A minibinder for a glutaredoxin domain-containing protein

The surface this binder covers is a helix and its neighbouring loops, where hydrophobic side chains lie among charged and polar ones. It belongs to a glutaredoxin domain-containing protein from Paenibacillaceae.

Target sequence: MSEINQKEPIQIYTIPTCSDCHFAKRYFNEQQIPFIEYNCEEDMKYAKEVLEMTGKQIVPTIVIQDKVFVGFAENLNEISKLLQ

Starting binder, 94 residues: SLSDKEAEEIYEEMKKFAEVLEEAIKEIPEDEKEKFEEFLDYLKDVLERFEGDLEGFKDFLENFREFFMGNKKLRKYLRELLIKNGLKKLLRYI

Folding the sequences together gives this model.
């Protein structure tokens, strides 16, 4: 059985007051792209995961398949190409 | 931006804060402990990750405070604990 084409949803690590996070979520919603949101204020384990993945404490941190993006707006060009 | 000396002092205050918080948690009602325990675990991971890495710790501190701006009840308790224990340098980041 080939599992190679099963897509994981986009994972986005956020806090409620983050404007770039809201921009990212709006972009994905408008493109009807599903995502799972991890609210770092709700559960510090998500903040810890960001630190472990990136060495930084920055939101949004966006995981698309095997790529990790720190920030949305500054990576928009790359993200949009990946999601064509 | 932080000098090396300032960053070292804040790191040492964070070590003390983890100790103080660990003791304070014992007196928090059981149904409220989870968020404080999660924060304590986070503090310990930060201290371990940046031990001996002053430049990494400086970069971490620039972004650290923003993660707590919206959790006012947790933040208020943590700030009161910092004040009570004289941890004034770390207070600007919580």
């Amino acid at each position: 059985m080939s599992e190679i084409n099963q897509k994981e949803p986009i994972q986005i690590y956020t806090i409620p007051t983050c404007s770039d996070c809201h921009f990212a979520k709006r972009y994905f919603n408008e493109q009807q792209i599903p995502f799972i949101e991890y609210n770092c204020e709700e559960d510090m384990k998500y903040a810890k995961e960001v630190l472990e993945m990136t060495g930084k404490q920055i939101v949004p941190t966006i995981v698309i398949q095997d790529k990790v993006f720190v920030g949305f707006a500054e990576n928009l060009n790359e993200i949009s190409k990946l999601l064509q | 931006s932080l000098s090396d000396k300032e960053a070292e002092e804040i790191y040492e205050e964070m070590k003390k804060f983890a100790e103080v918080l660990e003791e304070a948690i014992k007196e928090i009602p059981e149904d409220e402990k989870e968020k404080f325990e999660e924060f304590l675990d986070y503090l310990k991971d930060v201290l371990e990750r940046f031990e001996g890495d002053l430049e990494g710790f400086k970069d971490f501190l620039e972004n650290f405070r923003e993660f707590f701006m919206g959790n006012k009840k947790l933040r208020k308790y943590l700030r009161e604990l910092l004040i009570k224990n004289g941890l004034k340098k770390l207070l600007r980041y919580i």

The target's helix presents M44, K45, A47, K48, L51 and E52, while its loops supply I15, C40, the acidic run E41, E42 and D43, and G55, Q57, I58 and V59. The binder faces them with its second and third helices and the loop that follows. All structures and effects on binding here are computed, not measured. Each variant is built from, and compared with, the best design so far, called the template.

1. Compared with the template, does the F67Y variant have improved binding to the target? Prediction: No, binding declines. F67, in the binder's third helix, nestles among the target's I15, C40, A47, Q57, I58 and V59. With tyrosine, no reliable binding arrangement emerges. The added hydroxyl may be unwelcome in these largely nonpolar surroundings. The starting design remains the template.

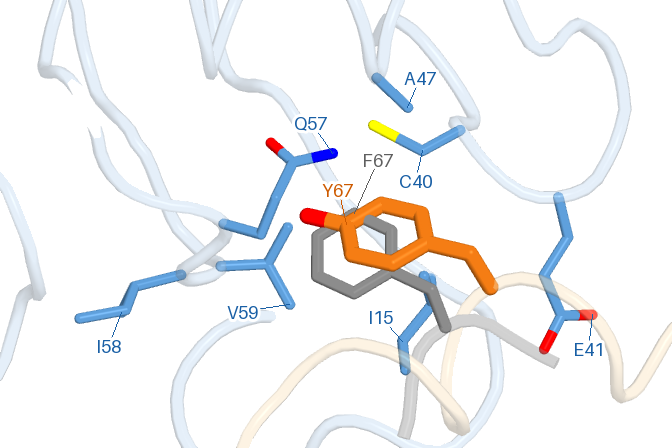
The F67Y swap, with the old side chain gray, the new one orange, and target residues including I15, C40, A47 and V59 blue. Here and below, any dashes link polar atoms that lie close in one sampled model; the description keeps to bonds found in a majority of the models.

2. Do F39L and F67R together improve binding? Prediction: No, they make it worse. F39, in the binder's second helix, only grazes the target's M44, whereas F67 occupies a hydrophobic patch. The variant cannot be placed on the target with confidence. Burying arginine's charge is a plausible cost, but the two effects cannot be separated. Neither swap is kept.

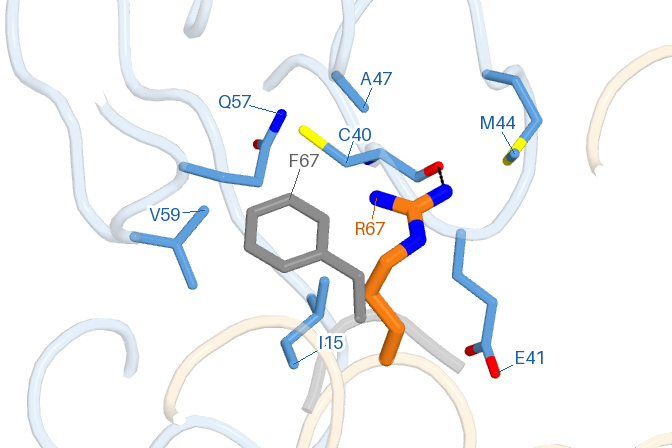
The F67R swap, with target residues including I15, C40, M44 and V59.

3. Which binds the target more tightly, the E38N variant or the template? Prediction: The E38N variant, by a wide margin. In the binder's second helix, E38 puts a negative charge near the target's D43. Asparagine instead hydrogen-bonds to D43 and rests against both it and the target's K45, so a repulsion apparently becomes an attraction. Elsewhere, binder D41 meets target K48, and binder N71 gains a hydrogen bond to the backbone of target E41. E38N joins the template.

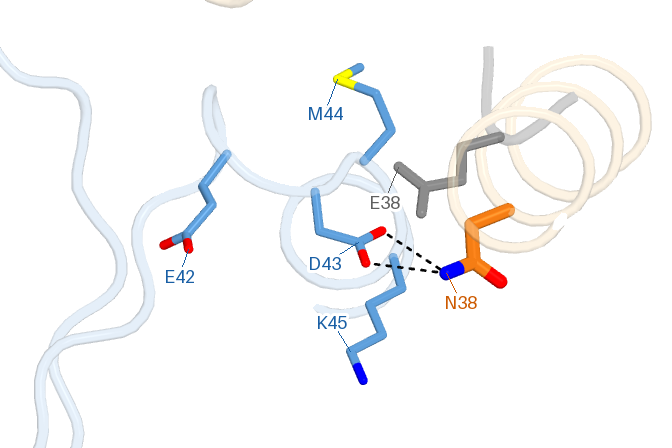
The E38N swap, with target residues E42, D43, M44 and K45.

4. If we introduce F60L and G70R, does binding go down? Prediction: Yes, it drops. In the binder's third helix, leucine retains F60's contact with target Q57. In the loop, arginine forms a salt bridge with target E41, but glycine's backbone hydrogen bond to that residue disappears. Binder D45 gains contact with target L51, while binder N38 loses its packing against target D43. Either swap could be responsible, and both are dropped.

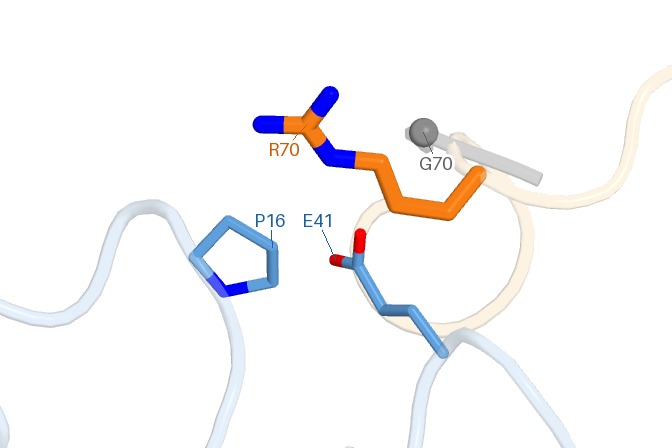
The G70R swap, with target residues P16 and E41.

5. Now that the template carries N38, does an F67Y variant bind less well than it? Prediction: Yes, less well. This time the tyrosine can be placed: it keeps the target's I15, C40, A47 and Q57 as neighbours, gains M44 and loses V59. Both tyrosine results suggest that this patch prefers a ring without a polar tip. F67 stays.

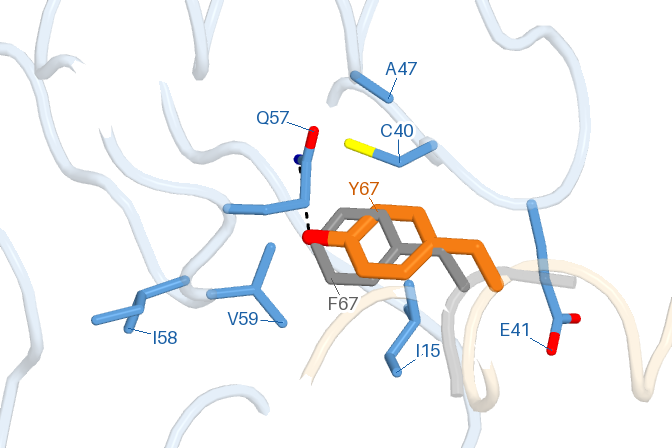
The F67Y swap, with target residues including I15, C40, Q57 and V59.

6. Is the interaction likely to be reinforced by D41Y? Prediction: No, it is likely to be badly undermined. D41, in the binder's second helix, lies against the target's K48, and the tyrosine variant finds no dependable fit. A small acid may suit that lysine better than a bulky neutral ring, though there are no reliable new contacts to confirm this. D41 is retained.

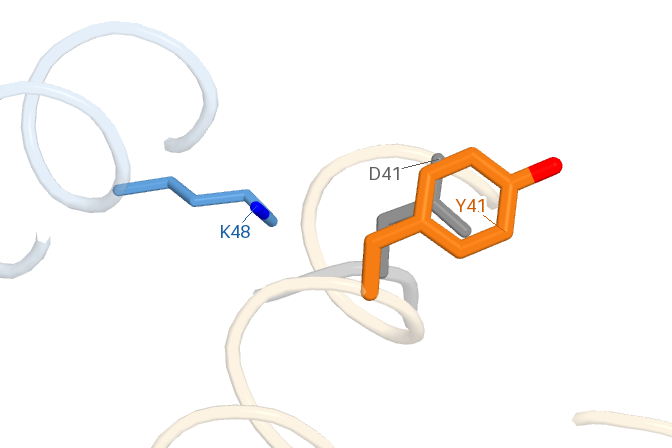
The D41Y swap, with target residue K48.

7. Against the template, does the R49K variant show improved binding? Prediction: Yes, binding improves. R49, in the binder's second helix, touches the target's L51 and G55 and hydrogen-bonds to the L51 backbone. Lysine keeps the positive charge but here touches only G55. The contacts do not explain the gain, although the slimmer end of lysine might be easier to accommodate. R49K is carried forward.

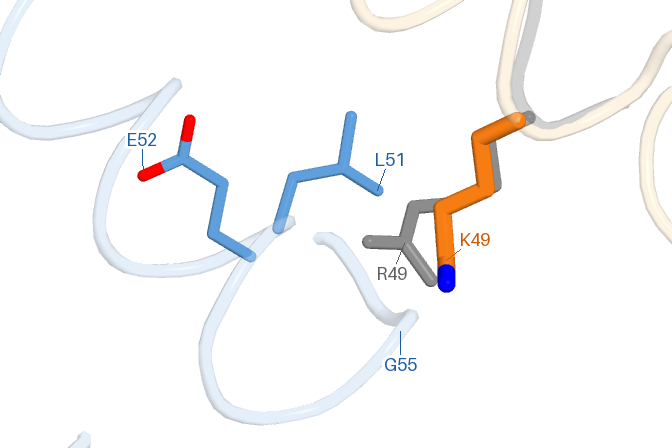
The R49K swap, with target residues L51, E52 and G55.

8. Does N63A improve binding? Prediction: No, it makes binding worse. Both side chains reach the target's Q57 from the binder's third helix. The losses appear elsewhere: binder D41 leaves target K48, and binder G70 and N71 lose their hydrogen bonds to target E41. Asparagine may therefore help seat the helix and the loop beyond it. The template keeps N63.

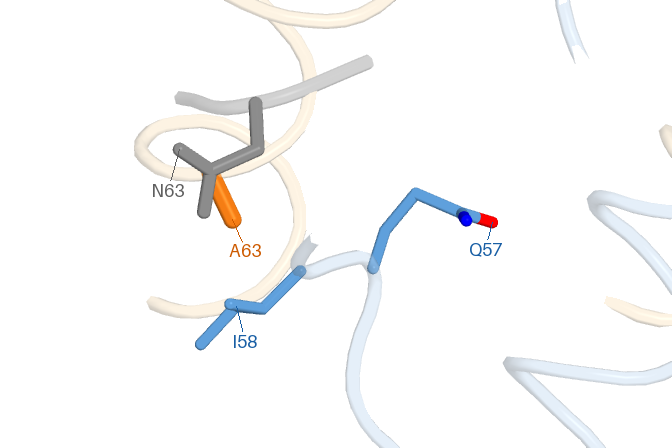
The N63A swap, with target residues Q57 and I58.

9. Which binds more tightly, the template or a variant with N38W and F60Y? Prediction: The template, by far. Binder N38 contacts target D43 and K45, and binder F60 contacts target Q57; the variant has no convincing placement. Tryptophan may be too large to reproduce asparagine's hydrogen bond, but the new tyrosine hydroxyl could also contribute. Both swaps are discarded.

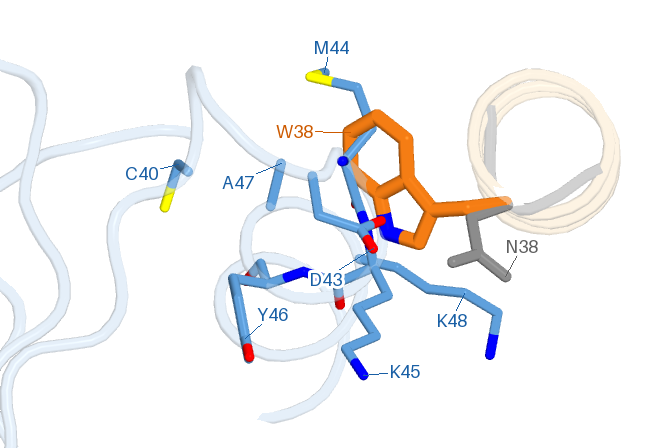
The N38W swap, with the variant laid onto the earlier design's pose and target residues including D43, M44 and K45.

10. If we introduce Y42W, does binding go down? Prediction: Yes, it drops sharply. From the binder's second helix, Y42 lies against the target's M44, A47, K48 and Q57 and hydrogen-bonds to Q57. Tryptophan preserves all of this except the packing against Q57. Binder F50 also loses target L51, while binder N63 gains target I58. These modest shifts hardly explain so large a fall, but the broader ring may fit poorly. Y42 remains.

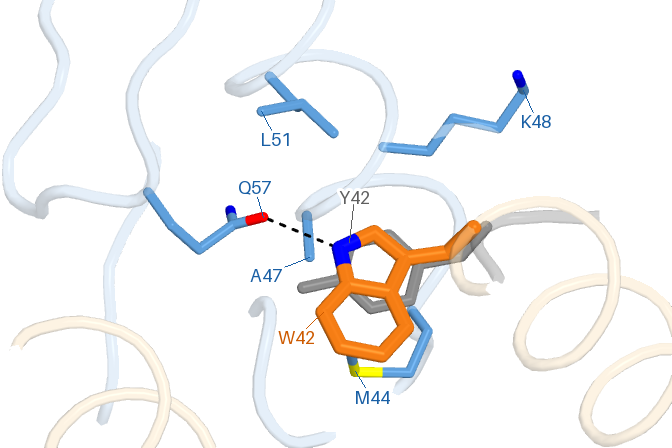
The Y42W swap, with target residues M44, A47, K48, L51 and Q57.

11. Does the N38T variant bind less well than the template? Prediction: Yes, much less well. Threonine touches the target's M44, giving up asparagine's hydrogen bond to D43 and its contacts with D43 and K45. Binder K35 loses its hydrogen bond to the backbone of target E42, and binder D41 and F67 lose target K48 and M44, respectively. Being neutral thus seems insufficient here; the amide's reach and geometry probably matter too. N38 stays.

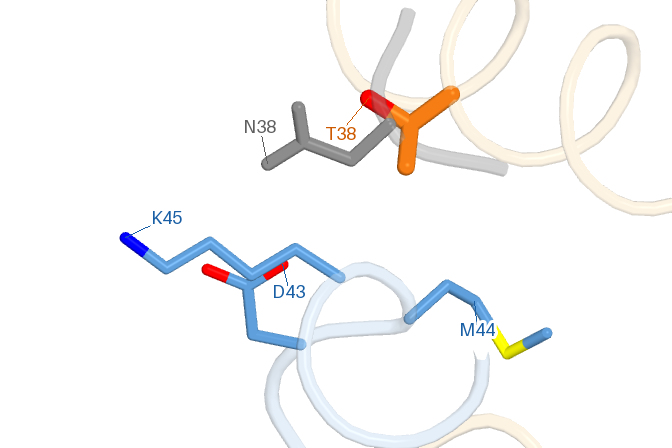
The N38T swap, with target residues D43, M44 and K45.

12. Is M69R likely to reinforce the interaction? Prediction: Yes, it likely does. Methionine and arginine alike only brush the target's E41 from the binder's loop, so direct contacts do not account for the improvement. A positive charge near the target's acidic run may offer longer-range attraction. M69R enters the template.

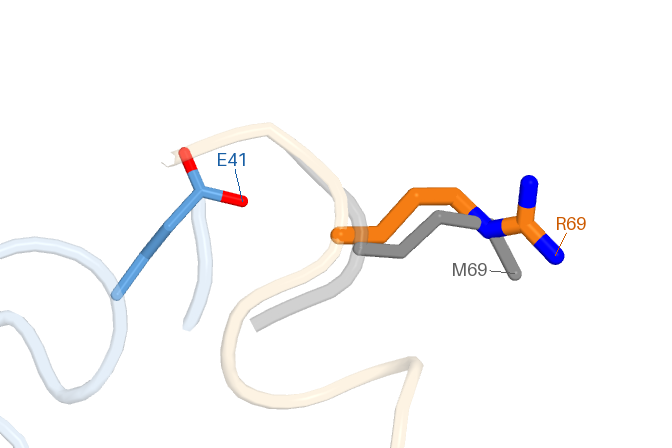
The M69R swap, with target residue E41.

13. Compared with the template, has binding improved in the F39V variant? Prediction: No, it declines steeply. Binder F39 now rests against the target's M44, and valine does too. Elsewhere, binder F67 loses target I58, while binder N63 gains target Q57. The contacts say little about the size of the loss. Valine is smaller and less suited to helices, so it may give the binding face less support. F39 is kept.

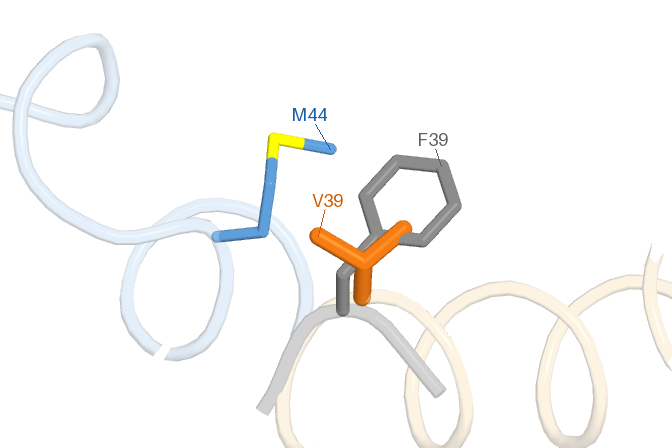
The F39V swap, with target residue M44.

14. Does G70S improve binding? Prediction: No, it weakens it. Serine preserves the hydrogen bond from the binder's loop backbone to the target's E41, leaving no lost contact to blame. Glycine readily adopts backbone angles that strain other residues, and a need for that freedom would also fit the earlier variant containing G70R. The template keeps glycine.

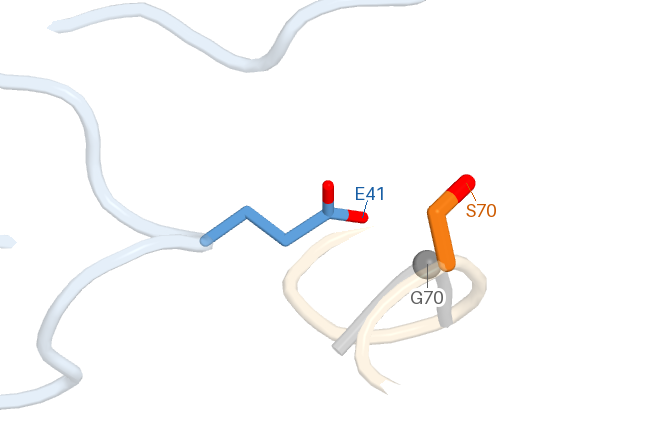
The G70S swap, with target residue E41.

15. Which binds more tightly, a variant with D45V and E66R or the template? Prediction: The variant. In the binder's second helix, D45 touches target K48 but sits near the like charge of target E52. Valine removes that charge and contacts both K48 and L51. In the third helix, E66 scarcely reaches target I15, whereas arginine lies against it. Less repulsion and better nonpolar contact may both help, but neither swap can be credited alone. Both are carried forward.

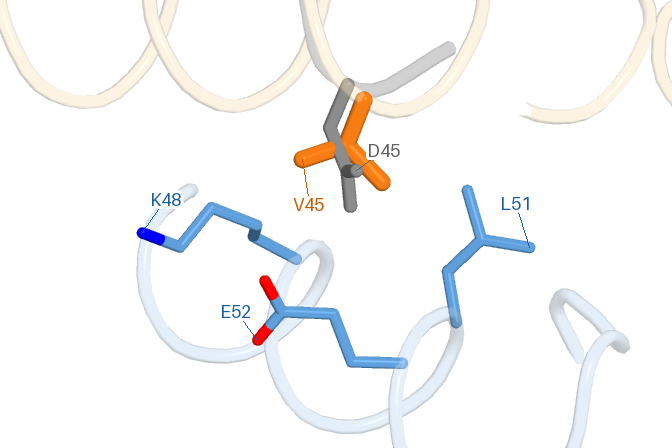
The D45V swap, with target residues K48, L51 and E52.

16. If we introduce N71M, does binding go down? Prediction: Yes, it falls a long way. N71, in the binder's loop, hydrogen-bonds to the backbone of target E41. Methionine touches target E41 and M44 but cannot donate that bond. Among other shifts, binder K35 loses its hydrogen bond to target E42, binder V45 leaves target L51, and binder E34 approaches the like charge of target D43. Losing a polar anchor seems to unsettle the wider interface. N71 remains.

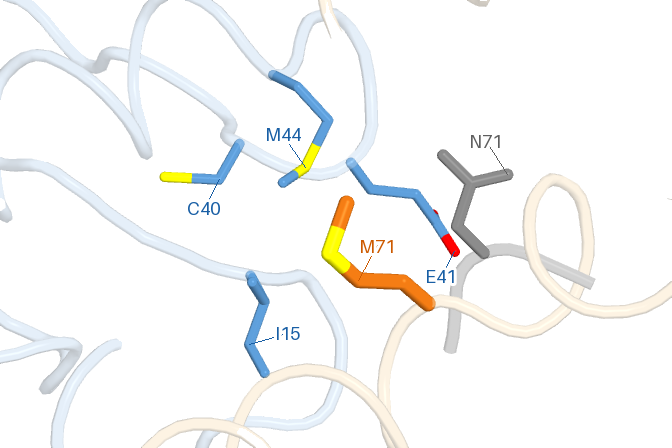
The N71M swap, with the old binder laid onto the new pose and target residues I15, C40, E41 and M44.

17. Does the A24E variant bind less well than the template? Prediction: Yes, less well. This position lies in the binder's first helix, where neither side chain makes lasting contact with the target. Binder F50 and N63 gain contacts with target L51 and Q57, respectively, which does not explain the decline. An indirect effect on the binder's fold or charge is possible. The swap is dropped.

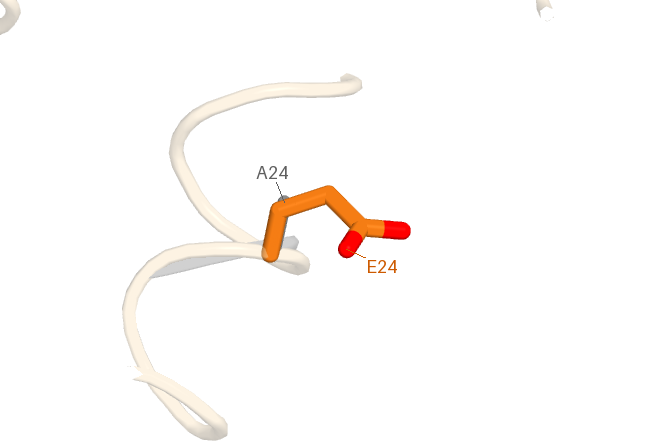
The A24E swap, with no target residue near enough to be drawn.

The best design overall carries E38N, D45V, R49K, E66R and M69R. It is predicted to bind far better than the starting design, and its interface is modelled with confidence.

Final sequence: SLSDKEAEEIYEEMKKFAEVLEEAIKEIPEDEKEKFENFLDYLKVVLEKFEGDLEGFKDFLENFRRFFRGNKKLRKYLRELLIKNGLKKLLRYI

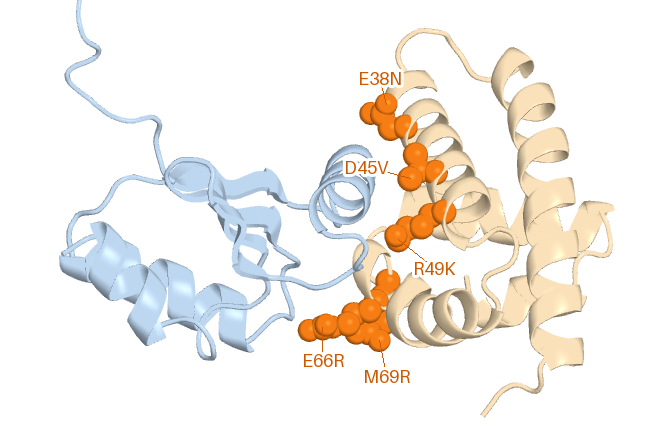
The whole final complex, with the target pale blue, the binder pale orange and the side chains that differ from the start as orange spheres.

What, then, does this target want from a binder? At the centre, the predictions favour particular aromatic residues: F67 against the target's I15, C40, M44, A47 and Q57 to V59, and Y42 along the target's helix, with a hydrogen bond to Q57. Binder F39 and F68 add contact with target M44, and binder F60 with target Q57.

Along the target's acidic loop, they favour well-placed hydrogen bonds: binder N38 to target D43, binder K35 to the backbone of target E42, and binder G70 and N71 to target E41. They also prefer the binder to have aspartate at 41, lysine at 49, asparagine at 63, arginine at 69 and, tested only as a pair, valine at 45 with arginine at 66.

The predictions argue against acids facing the target's D43 and perhaps E52. On the binder, they also discourage a polar tip at 67, larger side chains at 41 and 42, shrinking F39, and replacing N38, G70 or N71. Added contacts alone do not ensure better predicted binding, and even a position away from the interface, such as the binder's A24, can matter.